Biochemist: The target is a resolvase/invertase-type recombinase catalytic domain-containing protein: MENNIVNVYGYIRVSTEGQVKQGYSLAEQRAEIEKYCSSKSYNLIEIFKDEGISGAKANEDEMSIERDGLLDMLTTLKENKIQYIVVLSTNRLWRSELVKVLLHRELKKNNVDIKAINRPNYSVYTQNPSSN

The starting nanobody, numbered sequentially, is: DVQLVESGGGLVQPGGSLRLSCAASGFTFSIRLMGWFRQAPGKEREFIGAIRPGSGTTFYAVSVKGRFTISRDNSKNTLYLQMNSLRPEDTAVYYCAADAPPGRSSGEPSDYWGQGTLVTVSS

Predicted structure:
Amino acid sequence: MENNIVNVYGYIRVSTEGQVKQGYSLAEQRAEIEKYCSSKSYNLIEIFKDEGISGAKANEDEMSIERDGLLDMLTTLKENKIQYIVVLSTNRLWRSELVKVLLHRELKKNNVDIKAINRPNYSVYTQNPSSN
Amino acid sequence: DVQLVESGGGLVQPGGSLRLSCAASGFTFSIRLMGWFRQAPGKEREFIGAIRPGSGTTFYAVSVKGRFTISRDNSKNTLYLQMNSLRPEDTAVYYCAADAPPGRSSGEPSDYWGQGTLVTVSS
């Protein structure tokens, strides 16, 4: 039992508009995460997804749906012995300090770290409040 | 033209209580994750707690759990922080924060902040 498999989740997210110039649709994000995990021999268990809805008509249920992927992911971290959350960049996981703080707290509680493809040295555990 | 305006700060003796309010405008309050932070002089900003939209589930930093309570009133677009059993180390400027709407391009803020309200706990 010494050569443990590294279990990971992926997470992908788009806003409703304006993301095309940043280079990645959901399908492209999924492909990049799959490629990264294969290159690292990670066992990619599941890719969770959230999508934004544009305009003032963003439904309260649609806002909840936008976050449901993140919530589903967080509720199963321990049971699947997840070691990493793989994303293209950390701005797929949070865009606000509120979400960042809550996510870091939950990930640390479960001994999970983040692998950001665009920032390979990022870690929840080496983030220093004074250096952030 | 999002605005968050905190109020209710002031001078209070140790062991006392204060209730802070945060009046919100310019966005759909009922669907936004909202929270409180504080910053003491010379220190980094500290997370106090947050409240989810919908369910109203609350989260608290260990330093305030059991003493502080976050609530919201969607009919008044107002977030509250009830602070009990205040200590000198609770002295800080308290900030209300909101998660920004999704789907915005680069250059737009990812969150919104009030200007803060000062709480001083001193005998």
């Amino acid at each position: 039992m010494e050569n443990n498999i590294v279990n990971v989740y992926g997470y992908i997210r788009v806003s409703t508009e304006g993301q095309v110039k940043q280079g990645y649709s959901l399908a492209e994000q999924r492909a990049e995460i799959e490629k990264y995990c294969s290159s690292k021999s990670y066992n990619l268990i599941e890719i969770f997804k959230d999508e934004g809805i544009s305009g003032a008509k963003a439904n309260e249920d649609e806002m909840s749906i936008e976050r449901d992927g993140l919530l589903d992911m967080l509720t199963t971290l321990k049971e699947n012995k997840i070691q990493y959350i793989v994303v293209l960049s950390t701005n797929r996981l949070w865009r606000s300090e509120l979400v960042k703080v809550l996510l870091h707290r939950e990930l640390k509680k479960n001994n999970v770290d983040i692998k950001a493809i665009n920032r390979p040295n990022y870690s929840v555990y080496t983030q220093n409040p004074s250096s952030n | 033209d999002v605005q968050l305006v905190e109020s209710g700060g002031g001078l209070v003796q140790p062991g006392g209580s204060l209730r802070l309010s945060c009046a919100a405008s310019g966005f759909t309050f009922s669907i936004r994750l909202m929270g409180w932070f504080r910053q003491a002089p010379g220190k980094e900003r500290e997370f106090i707690g947050a409240i989810r939209p919908g369910s109203g589930t609350t989260f608290y930093a260990v330093s305030v759990k059991g003493r502080f309570t976050i609530s919201r009133d969607n009919s008044k677009n107002t977030l509250y922080l009830q602070m009990n059993s205040l200590r000198p180390e609770d002295t800080a400027v308290y900030y209300c924060a909101a998660d920004a709407p999704p789907g915005r391009s680069s250059g737009e803020p990812s969150d919104y902040w009030g200007q803060g309200t000062l709480v001083t706990v001193s005998s």

Structural biologist: None of these binders has been made or tested; structures and outcomes alike are predictions.

Biochemist: Binder S106 has no steady contact, while S110 rests against target R95 and hydrogen-bonds to its backbone. Would S106→P with S110→N give a stronger or weaker binder?

Structural biologist: Neither; predicted binding is comparable, so the starting design remains the baseline. The pose shifts, but asparagine, also small and polar, keeps both interactions.

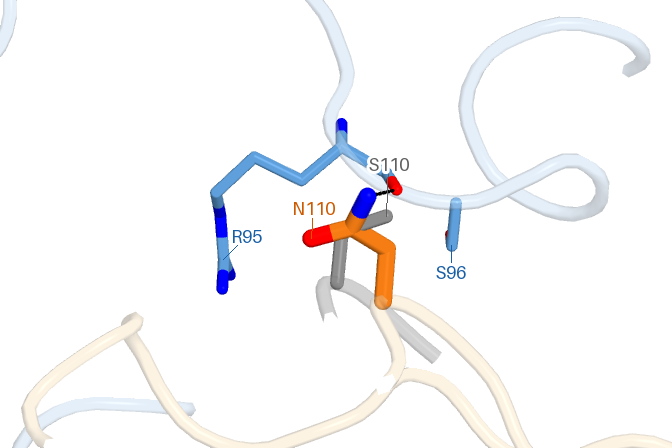
S110→N beside target R95 and S96, with the old side chain gray, the new orange and target residues blue. Each close-up shows one of several predicted models, with close polar atoms joined by dashes; a bond that most other predictions lack is treated as absent in the text.

Biochemist: Binder D99 forms a salt bridge with target R67 and a hydrogen bond with S96; binder S30 has no steady partner. Is S30→V with D99→K an improvement?

Structural biologist: No, it's a predicted setback, with no reliable placement on the target. Lysine reverses the charge and probably repels R67.

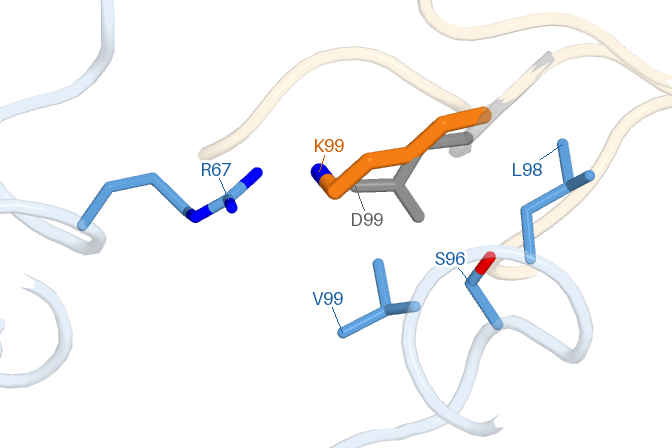
D99→K among target R67, S96, L98 and V99.

Biochemist: Binder M34 grazes target L98, while D111 touches target S96 and hydrogen-bonds to E97's backbone. Does M34→T with D111→H make the binder stickier?

Structural biologist: No, it's computed to be less sticky, and its pose is uncertain. Histidine may spoil that hydrogen bond, or threonine may disturb the nanobody's internal packing.

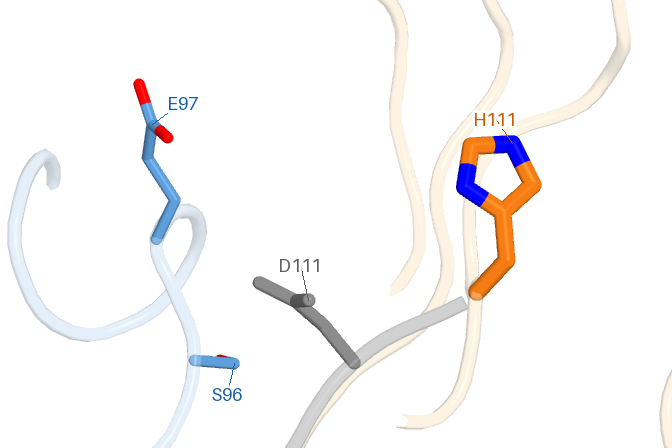
D111→H overlaid on the earlier pose, beside target S96 and E97.

Biochemist: Binder R32 brushes target M63. After R32→F and D99→Q, at the salt bridge, how well does the nanobody bind?

Structural biologist: Less well, the prediction suggests, with no dependable pose. Neutral glutamine cannot form that bridge, which may contribute.

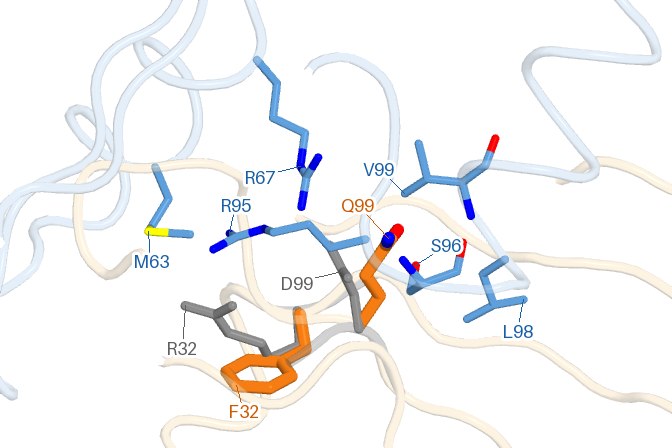
R32→F and D99→Q overlaid on the earlier pose, near target M63, R67 and S96.

Biochemist: In CDR1, I31 lies against target E60, and R32 skims target M63. How does I31→L with R32→E compare with the baseline?

Structural biologist: It's predicted to bind more weakly. Its placement is unclear, so contacts can't separate the shape change from the charge reversal.

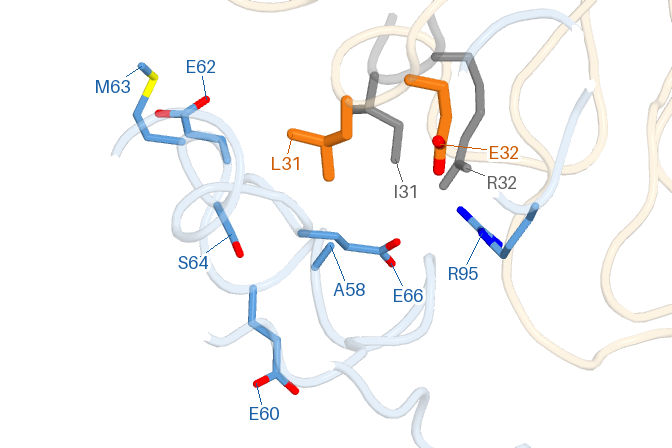
I31→L and R32→E near target E60, E62, M63 and E66.

Biochemist: Binder S110 and D111 hold the target backbone at R95 and E97. If S110→T and D111→E were the only differences, would binding stay the same?

Structural biologist: Yes, roughly, in the prediction, and the baseline stands. These conservative swaps preserve both hydrogen bonds, although the glutamate sits near the like-charged E97.

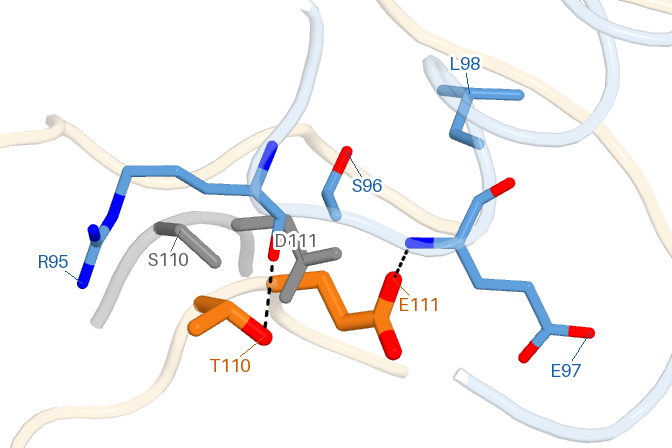
S110→T and D111→E beside target R95, S96 and E97.

Biochemist: Would S110→T make a stronger or weaker binder alongside D99→Y, which replaces target R67's partner?

Structural biologist: Much weaker, as modelled, with no trustworthy pose. Threonine is tolerated in the previous step, so suspicion falls on the bulky, uncharged tyrosine.

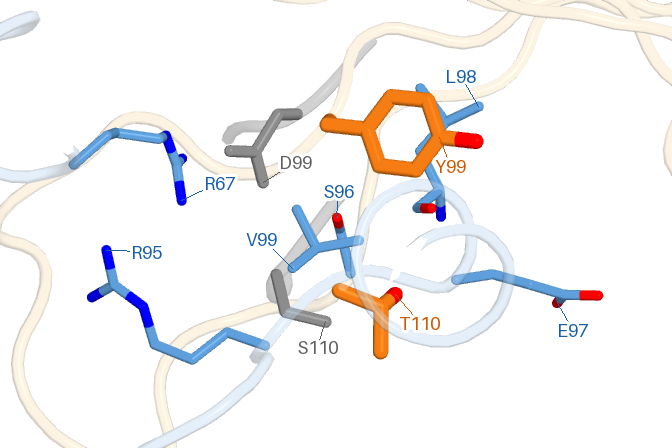
D99→Y and S110→T overlaid on the earlier pose, near target R67, R95 and S96.

Biochemist: R52, in CDR2, leans on target L71. Is R52→F with S110→Y, beside target R95, an improvement?

Structural biologist: No, predicted binding falls sharply, and the pose is unresolved. Tyrosine may crowd a spot that accepts serine, asparagine and threonine, but neither swap is isolated.

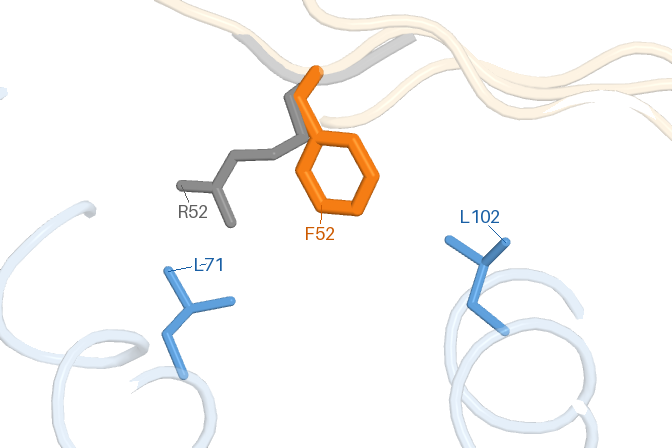
R52→F overlaid on the earlier pose, beside target L71 and L102.

Biochemist: Do D99→L and S110→W, replacing the polar partners of target R67, S96 and R95, make the binder stickier?

Structural biologist: No, it's expected to be far less sticky, with no clear placement. Losing the charge while adding a large ring plausibly disrupts CDR3's polar contacts.

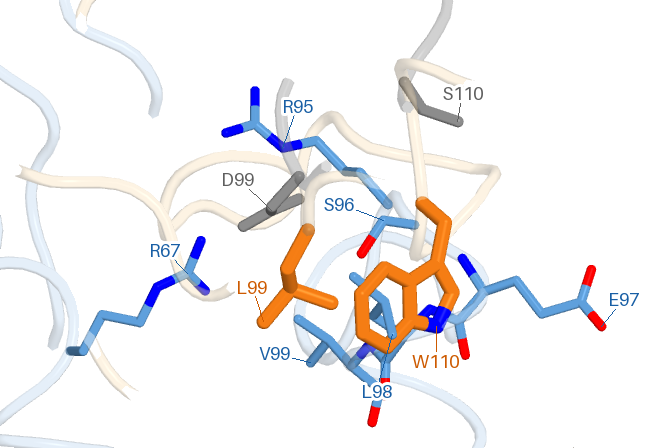
D99→L and S110→W overlaid on the earlier pose, near target R67, R95 and S96.

Biochemist: L33, in CDR1, nestles against target L98 and L102; P101, in CDR3, just reaches target R95. After L33→I and P101→G, how well does it bind?

Structural biologist: Better, by prediction, and this becomes the baseline. The pose shifts: I33 meets target R67, L71 and L98, binder R32 gains a salt bridge to target E66, and binder P53 reaches target I65. Glycine's flexibility may allow this resettling, though either swap could be responsible.

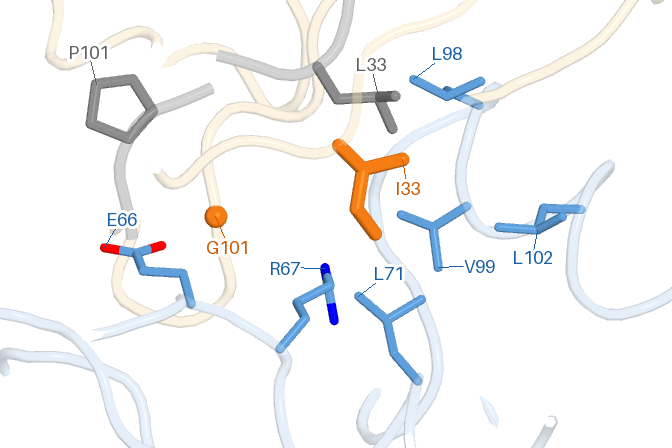
L33→I and P101→G among target E66, R67, L71 and L98.

Biochemist: Binder R32 now pairs with target E66, while S105 touches target E17 and makes a backbone hydrogen bond to R95. How does R32→H with S105→K compare with this baseline?

Structural biologist: Computed binding is weaker, with the pose in doubt. Mostly neutral histidine probably forfeits the bridge, and lysine may repel R95.

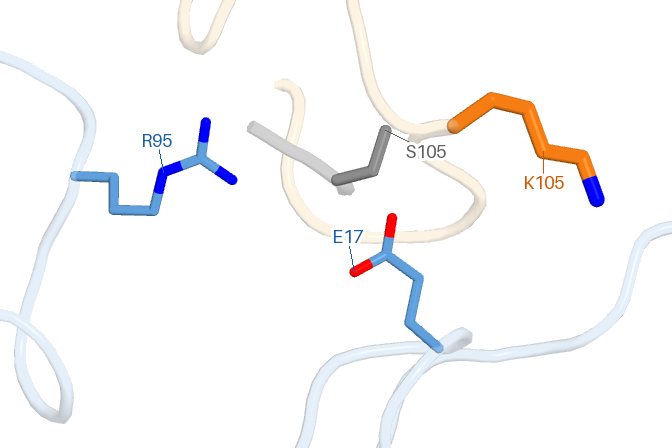
S105→K overlaid on the earlier pose, beside target E17 and R95.

Biochemist: Binder A98 grazes target L98, and G101 skims target E66 and R67. With only A98→T and G101→Q, would binding remain the same?

Structural biologist: No, it's predicted to decrease. Q101 finds no steady partner, the pose moves, and binder I31 and R32 lose target E66. That fits a need for flexibility at 101, without clearing threonine.

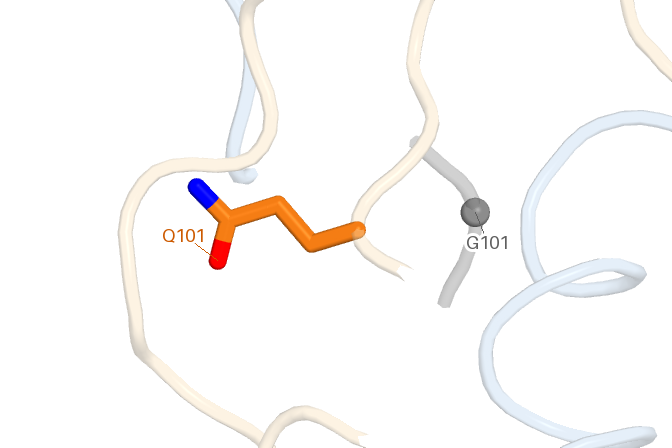
G101→Q with the old binder overlaid on the new pose and no target residue close enough to draw.

Biochemist: Binder M34 still brushes target L98, and D99 engages target R67, S96 and V99. Would M34→F with D99→H be stronger or weaker?

Structural biologist: Weaker, as modelled. Histidine keeps the S96 hydrogen bond, but the shifted binder loses its salt bridges to target R67 and E66, which likely matters.

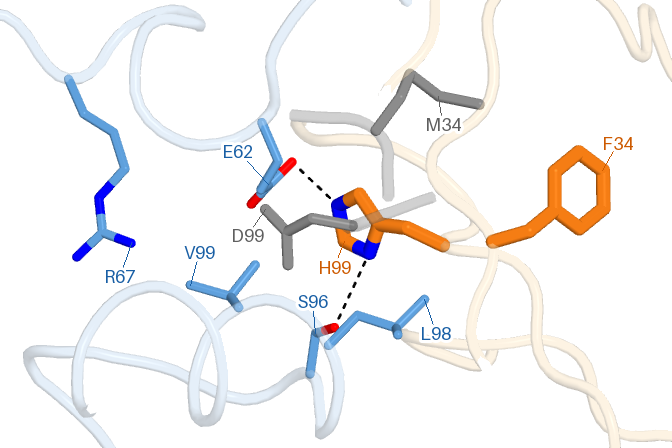
M34→F and D99→H near target E62, R67, S96 and L98.

Biochemist: Binder I31 contacts target E66, and P53 sits against target I65 and L71. Is I31→L with P53→N an improvement?

Structural biologist: No, the prediction is worse. Neither new residue makes steady contact. Polar asparagine probably suits that hydrophobic surface poorly, though leucine may share the blame.

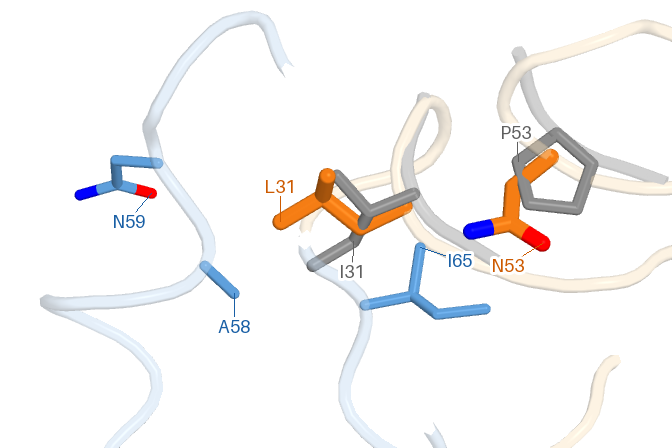
I31→L and P53→N near target A58, N59 and I65, with the old binder overlaid on the new pose.

Biochemist: Binder I33 touches target R67, L71 and L98; binder R52 touches L71 and now forms salt bridges with target D68 and D72. Does I33→L with R52→F make it stickier?

Structural biologist: Yes, far stickier by prediction, making this the baseline. In a shifted pose, F52 lies against target R67, L70, L71 and L102, while L33 keeps L98. Burying a ring among leucines apparently outweighs the lost bridges, including binder R32's. The earlier setback with R52→F may therefore reflect its companions, binder Y110 or P101.

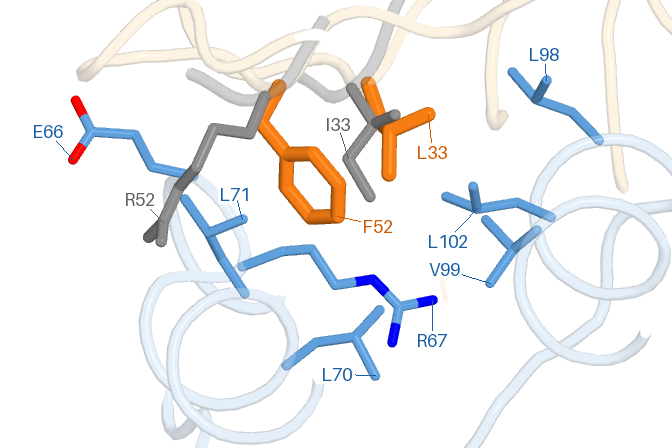
I33→L and R52→F among target R67, L70, L71, L98 and L102.

Biochemist: Binder F59 covers target L71, L74, L102 and E106, and D99 still pairs with target R67. After F59→Y and D99→N, how well does it bind?

Structural biologist: Far less well, the prediction says, so neither swap stays. N99 keeps only the hydrogen bond to target S96, Y59 keeps only L102, and binder F52 loses target R67, L70 and L71. The missing charge, the added hydroxyl or both may displace the binder.

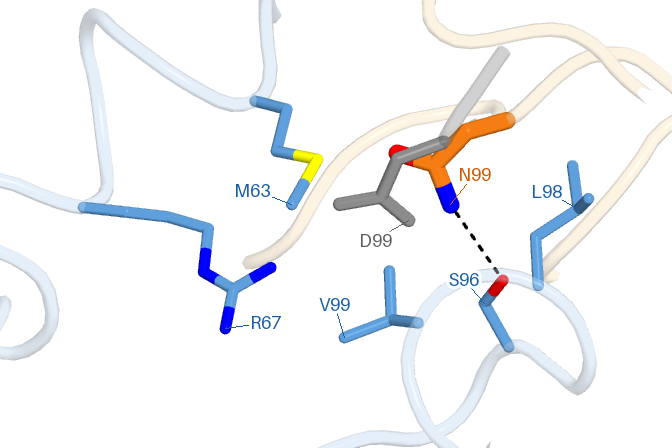
D99→N near target M63, R67, S96 and V99.

Biochemist: Which design is best overall?

Structural biologist: The one from the I33→L and R52→F step, predicted to bind far better than the start. With leucine restored at 33, its net swaps are R52→F and P101→G: DVQLVESGGGLVQPGGSLRLSCAASGFTFSIRLMGWFRQAPGKEREFIGAIFPGSGTTFYAVSVKGRFTISRDNSKNTLYLQMNSLRPEDTAVYYCAADAGPGRSSGEPSDYWGQGTLVTVSS

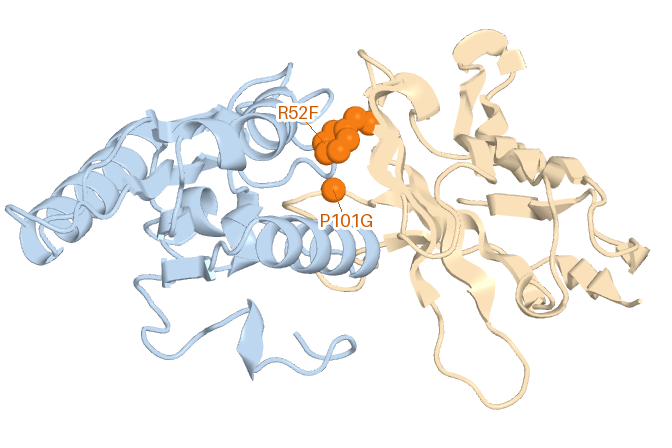
The final complex, with the target pale blue, the binder pale orange and side chains differing from the start as orange spheres.

Biochemist: What does this target want from a binder?

Structural biologist: The predictions favor hydrophobic coverage beside a polar anchor. Binder F52 and F59 cover target L70, L71, L74 and L102, while binder L33 and framework F37 and F47 cover target L98 and V101. In CDR3, they favor aspartate at 99 facing target R67, a small polar residue at 110 and an acid at 111 for bonding to the target backbone, and possibly glycine at 101.

They argue against replacing D99, since every variant doing so fares worse, and against large rings at 110 or added polarity at 53 and 59. Because the swaps come in pairs, each preference remains an inference.